Side-chain replacements in a minibinder against a DUF3883 domain-containing protein

Target sequence: MIESKAIEFVAKYYQNLGYSVIDRQKDNVGYDLLVENSIEKLHIEVKGTSGPDRRFFLSRNERRKSEEIPEWRLALVSSALSKPRMKIYTASEMERAFSFDAKCWECTENNQDTSL

Starting binder sequence: SEKEELKKLIKMVKEVIEELDTGKNPKDKIRALMNAFHDAIIRGLEVSAEMINLLAALRKAIKKADKENEEKAAKEIKKVLKKLLKELEEELED

Here is the predicted structure of the unmutated complex.
């Protein structure tokens, strides 16, 4: 609900400016929207919050994509279900604006010696 | 800064409104204003849903002006711009 409202909001913004907007959420490409006009082509990762706080979860793959793709953008939609406000960040702006806390580990059993 | 971006946009909106008041049809300046908004948003200007809705209304009004009655379209564009100006000035005060 929050995420779909945020994506709809960002998509509407770019559509109203004449960009083509392609929803890539189901394509396993590491971003939510591809937006393109005659000048630029952007990979938009959308994050939504229910309140005014700008806090979100970013997966390892999403962060890696932000580091690899210069056209990557974060579109953060706060208060998504009430009075939505949008702010767009480049990857470098995101790195400066937010504190990043690791929240999980991927754990894989070793293939050879399993004696502990 | 966000305040400097807001001041620039406010000045552009006021200039377009003044041209409309003198009977001119400043289509190129209105399109430049919309581009300046997008550039400001890309540079990090935070925007409300109301501002985005007003930009959408402005784009629709410009399309109508290209194909229909110029005087009626100018009135609609001016109405949208005055609402946009109010929203920008409220943001600047915050």
């Amino acid at each position: 609900m929050i995420e779909s409202k945020a994506i709809e909001f960002v998509a509407k913004y770019y559509q109203n400016l004449g960009y083509s907007v392609i929803d890539r959420q189901k394509d396993n490409v590491g971003y939510d929207l591809l937006v393109e006009n005659s000048i630029e082509k952007l990979h938009i990762e959308v994050k939504g919050t229910s309140g005014p706080d700008r806090r979100f979860f970013l997966s390892r793959n999403e962060r890696r994509k932000s580091e690899e793709i210069p056209e990557w953008r974060l579109a953060l939609v706060s208060s998504a279900l009430s009075k939505p406000r949008m702010k767009i960040y480049t990857a470098s702006e995101m790195e400066r604006a937010f504190s990043f806390d690791a929240k999980c580990w991927e754990c894989t059993e070793n293939n050879q010696d399993t004696s502990l | 800064s966000e305040k400097e971006e807001l001041k620039k946009l406010i000045k552009m909106v006021k200039e377009v409104i003044e041209e409309l008041d003198t009977g001119k049809n400043p289509k190129d300046k209105i399109r430049a204003l919309m581009n300046a908004f997008h550039d400001a948003i890309i540079r990090g200007l935070e925007v409300s849903a109301e501002m985005i809705n007003l930009l959408a209304a402005l784009r629709k009004a410009i399309k109508k002006a290209d194909k229909e009655n110029e005087e009626k379209a100018a009135k609609e564009i001016k109405k949208v711009l005055k609402k946009l100006l109010k929203e920008l000035e409220e943001e600047l005060e915050d």

The site on the target combined a helical surface around F9, K12, Y13, N16 and L17 with a loop and strand running from K83 to I88. All structures and binding effects here were computed, and none was measured. The starting binder, a helical protein of 94 residues, could not be placed reliably on the target and served as the initial working design.

The binder replacements I42T and A56G were together predicted to bind better. The binder now settled into a pose, with T42 in helix 2 grazing target I88 and E93, and G56 in helix 3 grazing target N16. Smaller side chains may have eased the approach, though neither could be credited alone. This mutant became the working design.

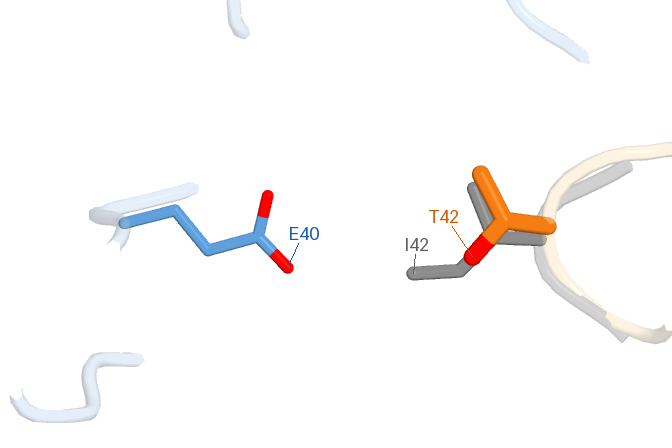
Binder I42T near target E40, with the old side chain gray, the new one orange and target residues blue. Each close-up shows one of several predicted models, with close polar atoms joined by dashes; the text goes by what most predictions agree on, which may be fewer bonds.

I52V, in helix 3, was predicted to bind far better and was kept. Like isoleucine, valine packed against target F9, K12 and Y13 and made a backbone hydrogen bond to N16. Binder A49 also gained packing against target P84. Removing one carbon probably let the helix seat better while preserving a hydrophobic contact with the aromatic rings.

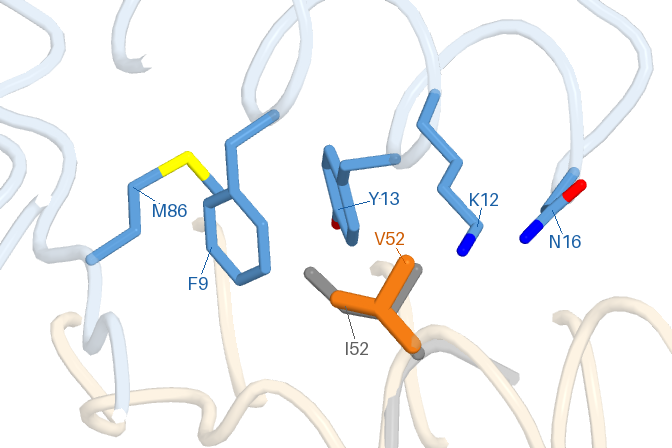
Binder I52V with target F9, K12, Y13, N16 and M86.

M34I with E46S was expected to hurt and was set aside. Binder loop residue E46 had formed salt bridges with target R54 and R85. Serine still packed against R85 and K87 and hydrogen-bonded to R85, but offered no charge to this basic patch, a likely cost. Position 34 in helix 2 remained marginal, and binder H38 lost its hydrogen bond to target E40.

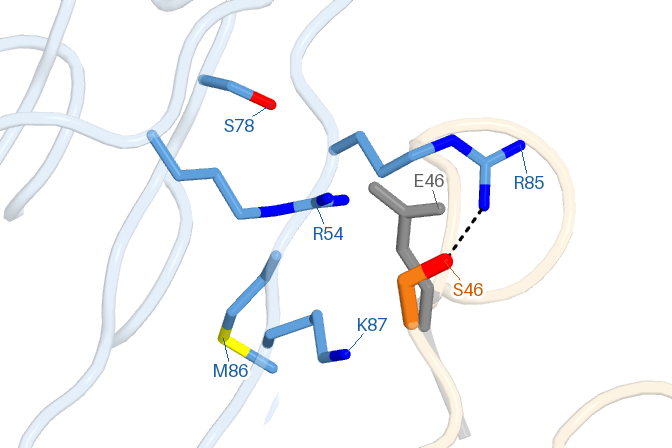
Binder E46S with target R54, R85, M86 and K87.

The loop mutant L45I was predicted to bind worse and was dropped. Either side chain only brushed target M86. Binder H38 gained packing on target Y14 and G44 a backbone hydrogen bond to target K87, while binder E2 lost its salt bridge to K87. Branching nearer the backbone may have shifted the loop.

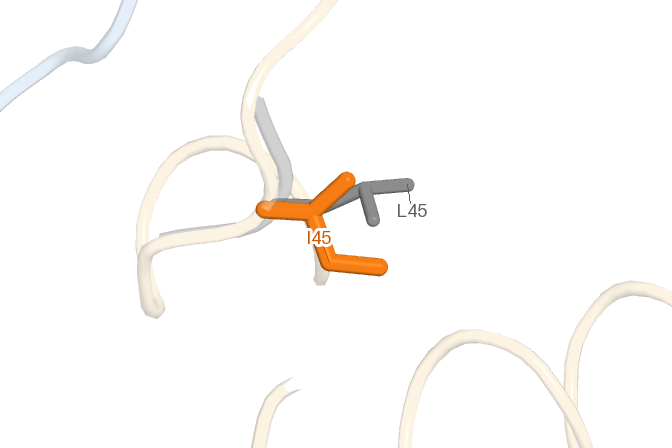
Binder L45I, with no target residue near enough to draw.

Combining R59N and E91M was expected to hurt, so neither was kept. At position 59 in helix 3, glancing contacts with target Q15 through G18 gave way to a hydrogen bond to the N16 backbone. Methionine in helix 4 could not sustain E91's salt bridge to target R85, and binder E2 lost its pairing with target K87. The missing charge pairs may have outweighed the new bond.

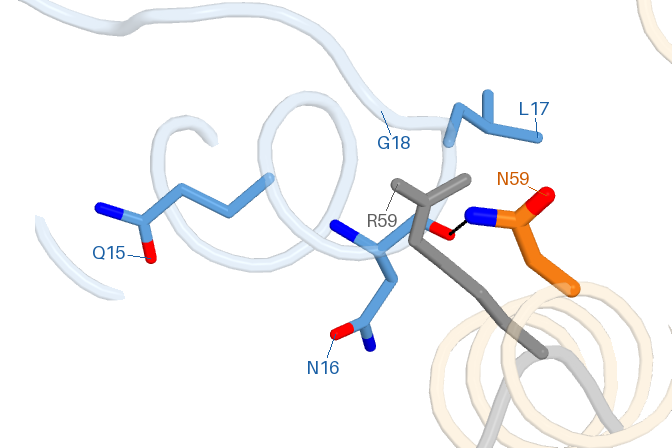
Binder R59N with target Q15, N16, L17 and G18.

N35V with V47A was predicted to bind better, and both entered the working design. Position 35 in helix 2 had no lasting target contact before or after. Loop residue 47 gave up its packing against target M86 but kept the backbone-to-backbone hydrogen bond, suggesting that bond mattered more than side-chain bulk. The contacts did not explain the gain itself.

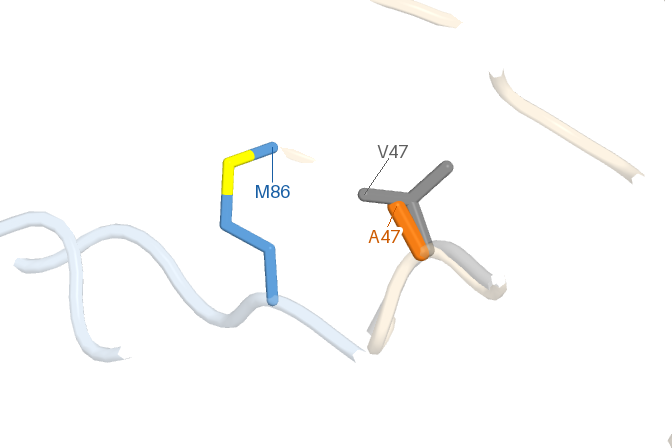
Binder V47A beside target M86.

The helix 2 pair R31T and M34F was expected to hurt and was discarded. Position 31 stayed off the interface. M34 had been packing against target L17, whereas phenylalanine only skimmed N16 and L17, perhaps because a rigid ring fitted less readily than a flexible chain.

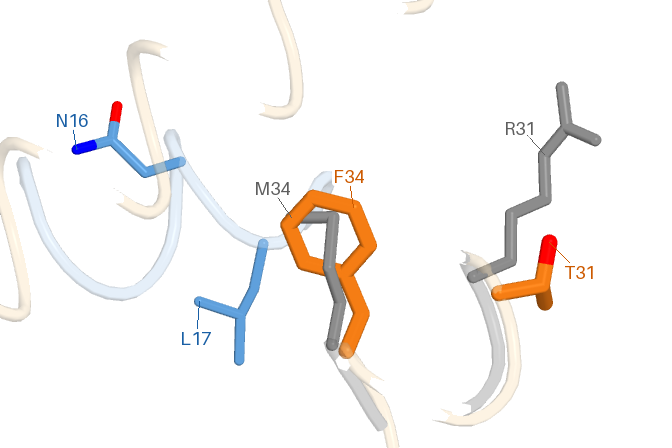
Binder M34F and R31T with target N16 and L17.

Pairing R31T with L55Y gave a mutant predicted to bind far worse, and it too was discarded. T31 again made no stable contact, and tyrosine in helix 3, like leucine, only grazed target N16. Binder F37 gained packing against target Y13 and L17, hinting at a rearrangement, but the contacts left the large loss unexplained.

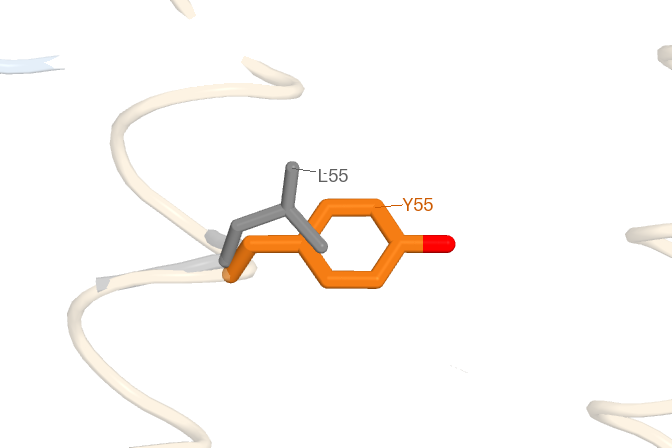
Binder L55Y, with no target residue within drawing range.

A49T with R59N was predicted to bind about the same, and the working design stood. Threonine in helix 3 kept alanine's backbone hydrogen bond with target P84 and added a side-chain bond to that backbone, but lost packing on F9 and P84. N59 traded packing on target N16 for a bond to its backbone, and binder E50 gained a salt bridge to target K83. These gains and losses may have cancelled.

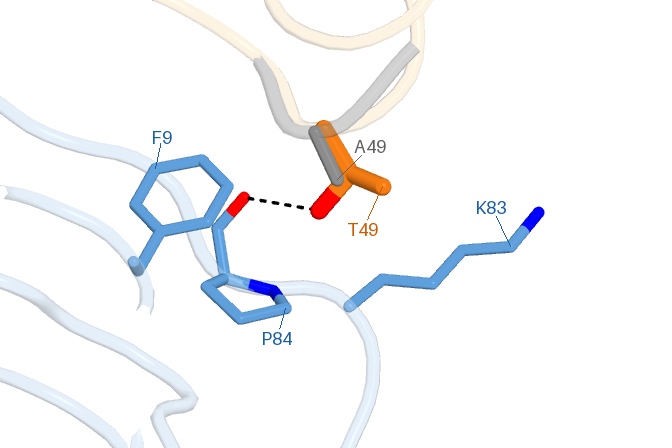
Binder A49T with target F9, K83 and P84.

With L55Y as its partner, A49T was predicted to bind worse, and the pair was not kept. T49 made the same exchange at target P84, and binder E50 again reached target K83. Y55 only brushed target N16 and L17. Comparison with the previous mutant cast suspicion on the tyrosine without isolating it.

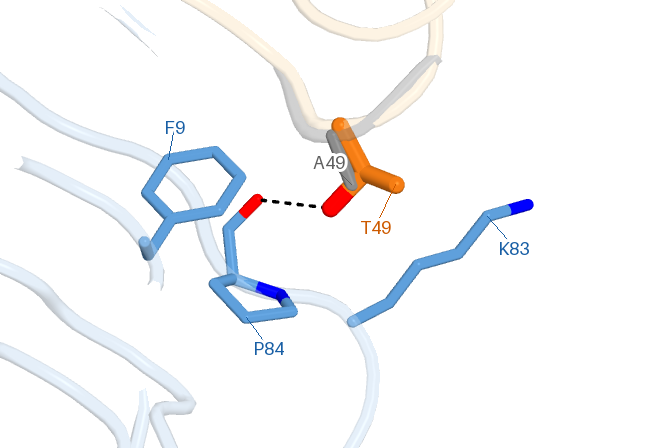
Binder A49T beside target F9, K83 and P84.

H38Y plus R59N was expected to hurt badly and was rejected. H38, in helix 2, had hydrogen-bonded to target Y13 and Y19 and packed against Y13 and L17. Tyrosine bonded to Y19 and E40 and packed on L17 and Y19, but lost Y13 entirely. N59 again bonded to the target N16 backbone. The longer ring probably suited this polar and aromatic niche less well than histidine.

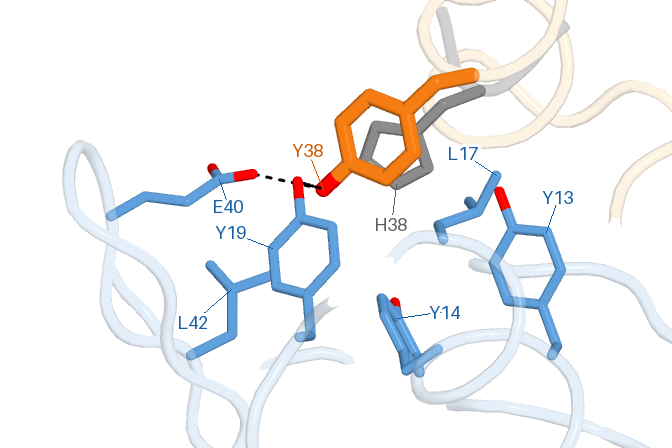
Binder H38Y with target Y13, Y14, L17, Y19 and E40.

F37I with A49T was expected to help, and this mutant became the working design. T49 again exchanged packing for an added hydrogen bond to the target P84 backbone. Neither residue at position 37 in helix 2 held a target contact, yet binder L55 now packed against target Y13 and L17. The smaller I37 may have let the helices settle differently, although it was never tested alone.

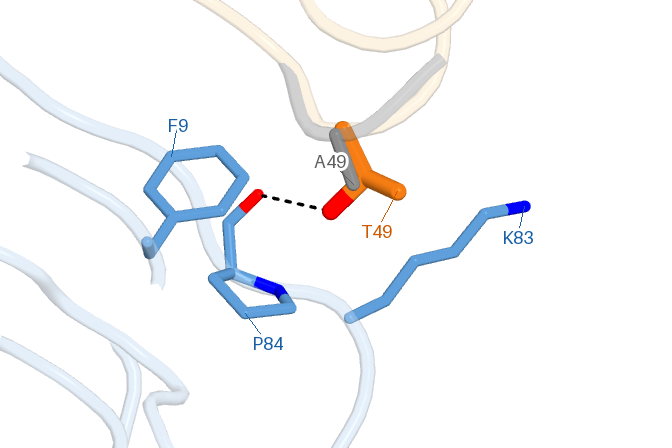
Binder A49T near target F9, K83 and P84.

S48R and L55V together were predicted to bind far worse and were dropped. Loop residue S48 had lightly touched target F9, P84 and R85. Arginine packed against R85, bringing like charges together, and binder E91 lost its salt bridge there. V55 kept target L17 but exchanged Y13 for N16, while binder R59 lost packing on N16 and T49 gained it on target F9. Both repulsion and valine's shorter reach were plausible causes.

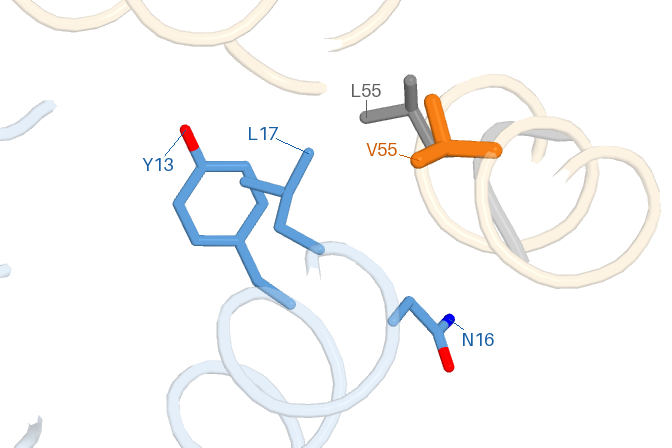
Binder L55V with target Y13, N16 and L17.

E50Q with L55Y was also predicted to bind far worse and was not retained. Neutral glutamine in helix 3 lost E50's salt bridge to target K83. Y55 packed on target N16 and L17 instead of Y13 and L17, and binder R59 lost its packing on N16. Every mutant altering L55 had fared worse, suggesting that leucine's shape suited this spot.

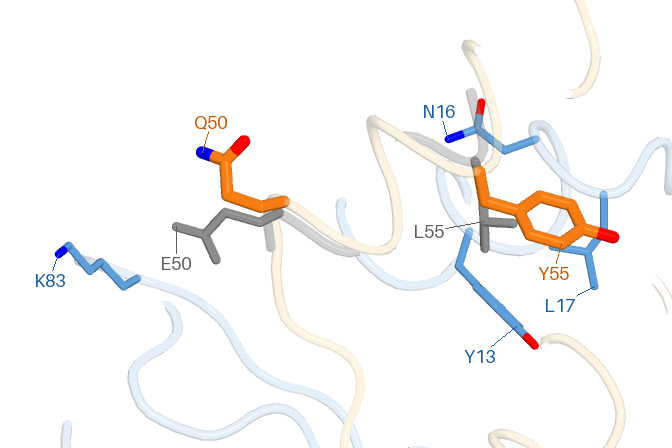
Binder L55Y and E50Q with target Y13, N16, L17 and K83.

G44E with V52L was expected to hurt greatly and was set aside. Loop position 44 went from grazing target K87 to a backbone hydrogen bond with it, and L52 kept valine's contacts. However, binder T49 lost its bonds to target P84, and binder H38 its bond to target Y19. A bulkier residue 52 or a less flexible loop may have displaced the binder.

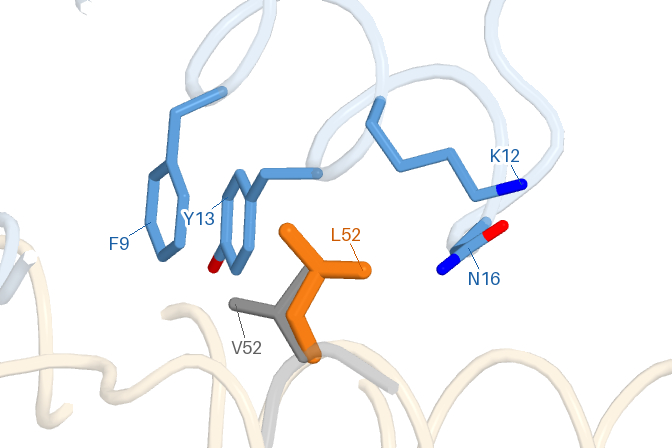
Binder V52L with target F9, K12, Y13 and N16.

The mutant carrying E46G and E50I was predicted to bind far worse and was rejected. The salt bridges from these positions to target R54, R85 and K83 vanished, as did binder T49's bonds to target P84 and L55's packing on target L17. New contacts from binder E2, G44 and R59, to target R85, K87 and L17 respectively, apparently could not make up for removing acidic side chains from this basic edge.

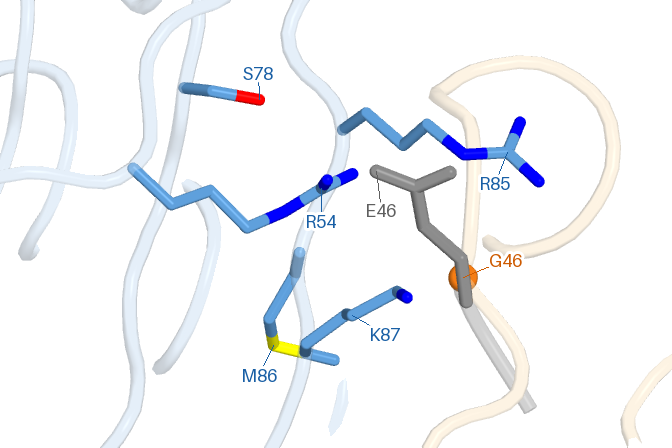
Binder E46G with target R54, R85, M86 and K87.

V52T with G56L was expected to hurt severely and was not kept. T52 retained valine's contacts, L56 packed against target N16 where glycine had grazed it, and binder H38 and A47 gained packing on target Y14 and Y13 respectively. The added contacts did not account for the loss. A hydroxyl on a hydrophobic patch, or crowding at position 56, may have been responsible.

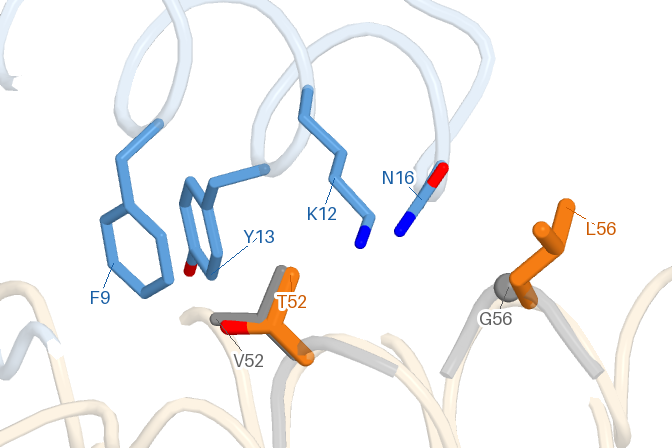
Binder V52T and G56L with target F9, K12, Y13 and N16.

The best design overall carried N35V, F37I, I42T, V47A, A49T, I52V and A56G. It had a confidently modelled interface and was predicted to bind far better than the start.

Final binder sequence: SEKEELKKLIKMVKEVIEELDTGKNPKDKIRALMVAIHDAITRGLEASTEMVNLLGALRKAIKKADKENEEKAAKEIKKVLKKLLKELEEELED

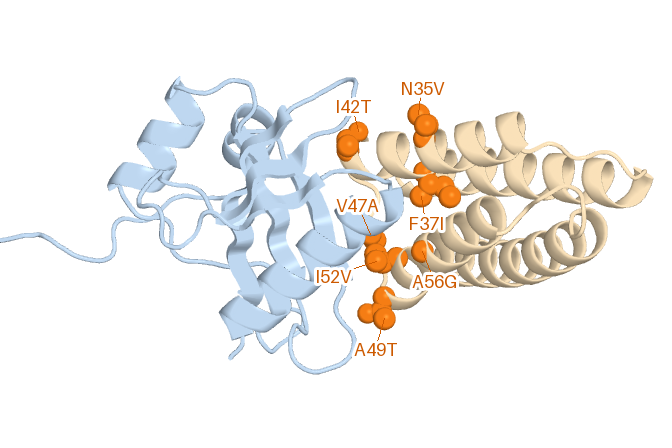
The final complex, with the target pale blue, the binder pale orange and side chains differing from the start as orange spheres.

On the target's helical surface, the predictions favored a compact hydrophobic valine at binder position 52 against F9, K12 and Y13, the only gain traced to a single replacement. Nearby they favored binder L55 against target Y13 and L17, flexible M34 against L17, histidine at 38 bonding to Y13, Y19 and E40, and a small residue at 56. Binder I41 added packing on target Y13 and I88, N53 a hydrogen bond to K12, and R59 packing on N16 and G18.

Along the target's loop and strand, they favored backbone pairing from binder A47 to M86 and T49 to P84, flanked by acids: binder E46 for target R54 and R85, E50 for K83, and E91 for R85. They argued against removing those charges, placing arginine at 48, branching residue 45 near the backbone, putting larger rings at 38 or 55, or making 52 bulkier or polar, although most of these warnings came from paired replacements.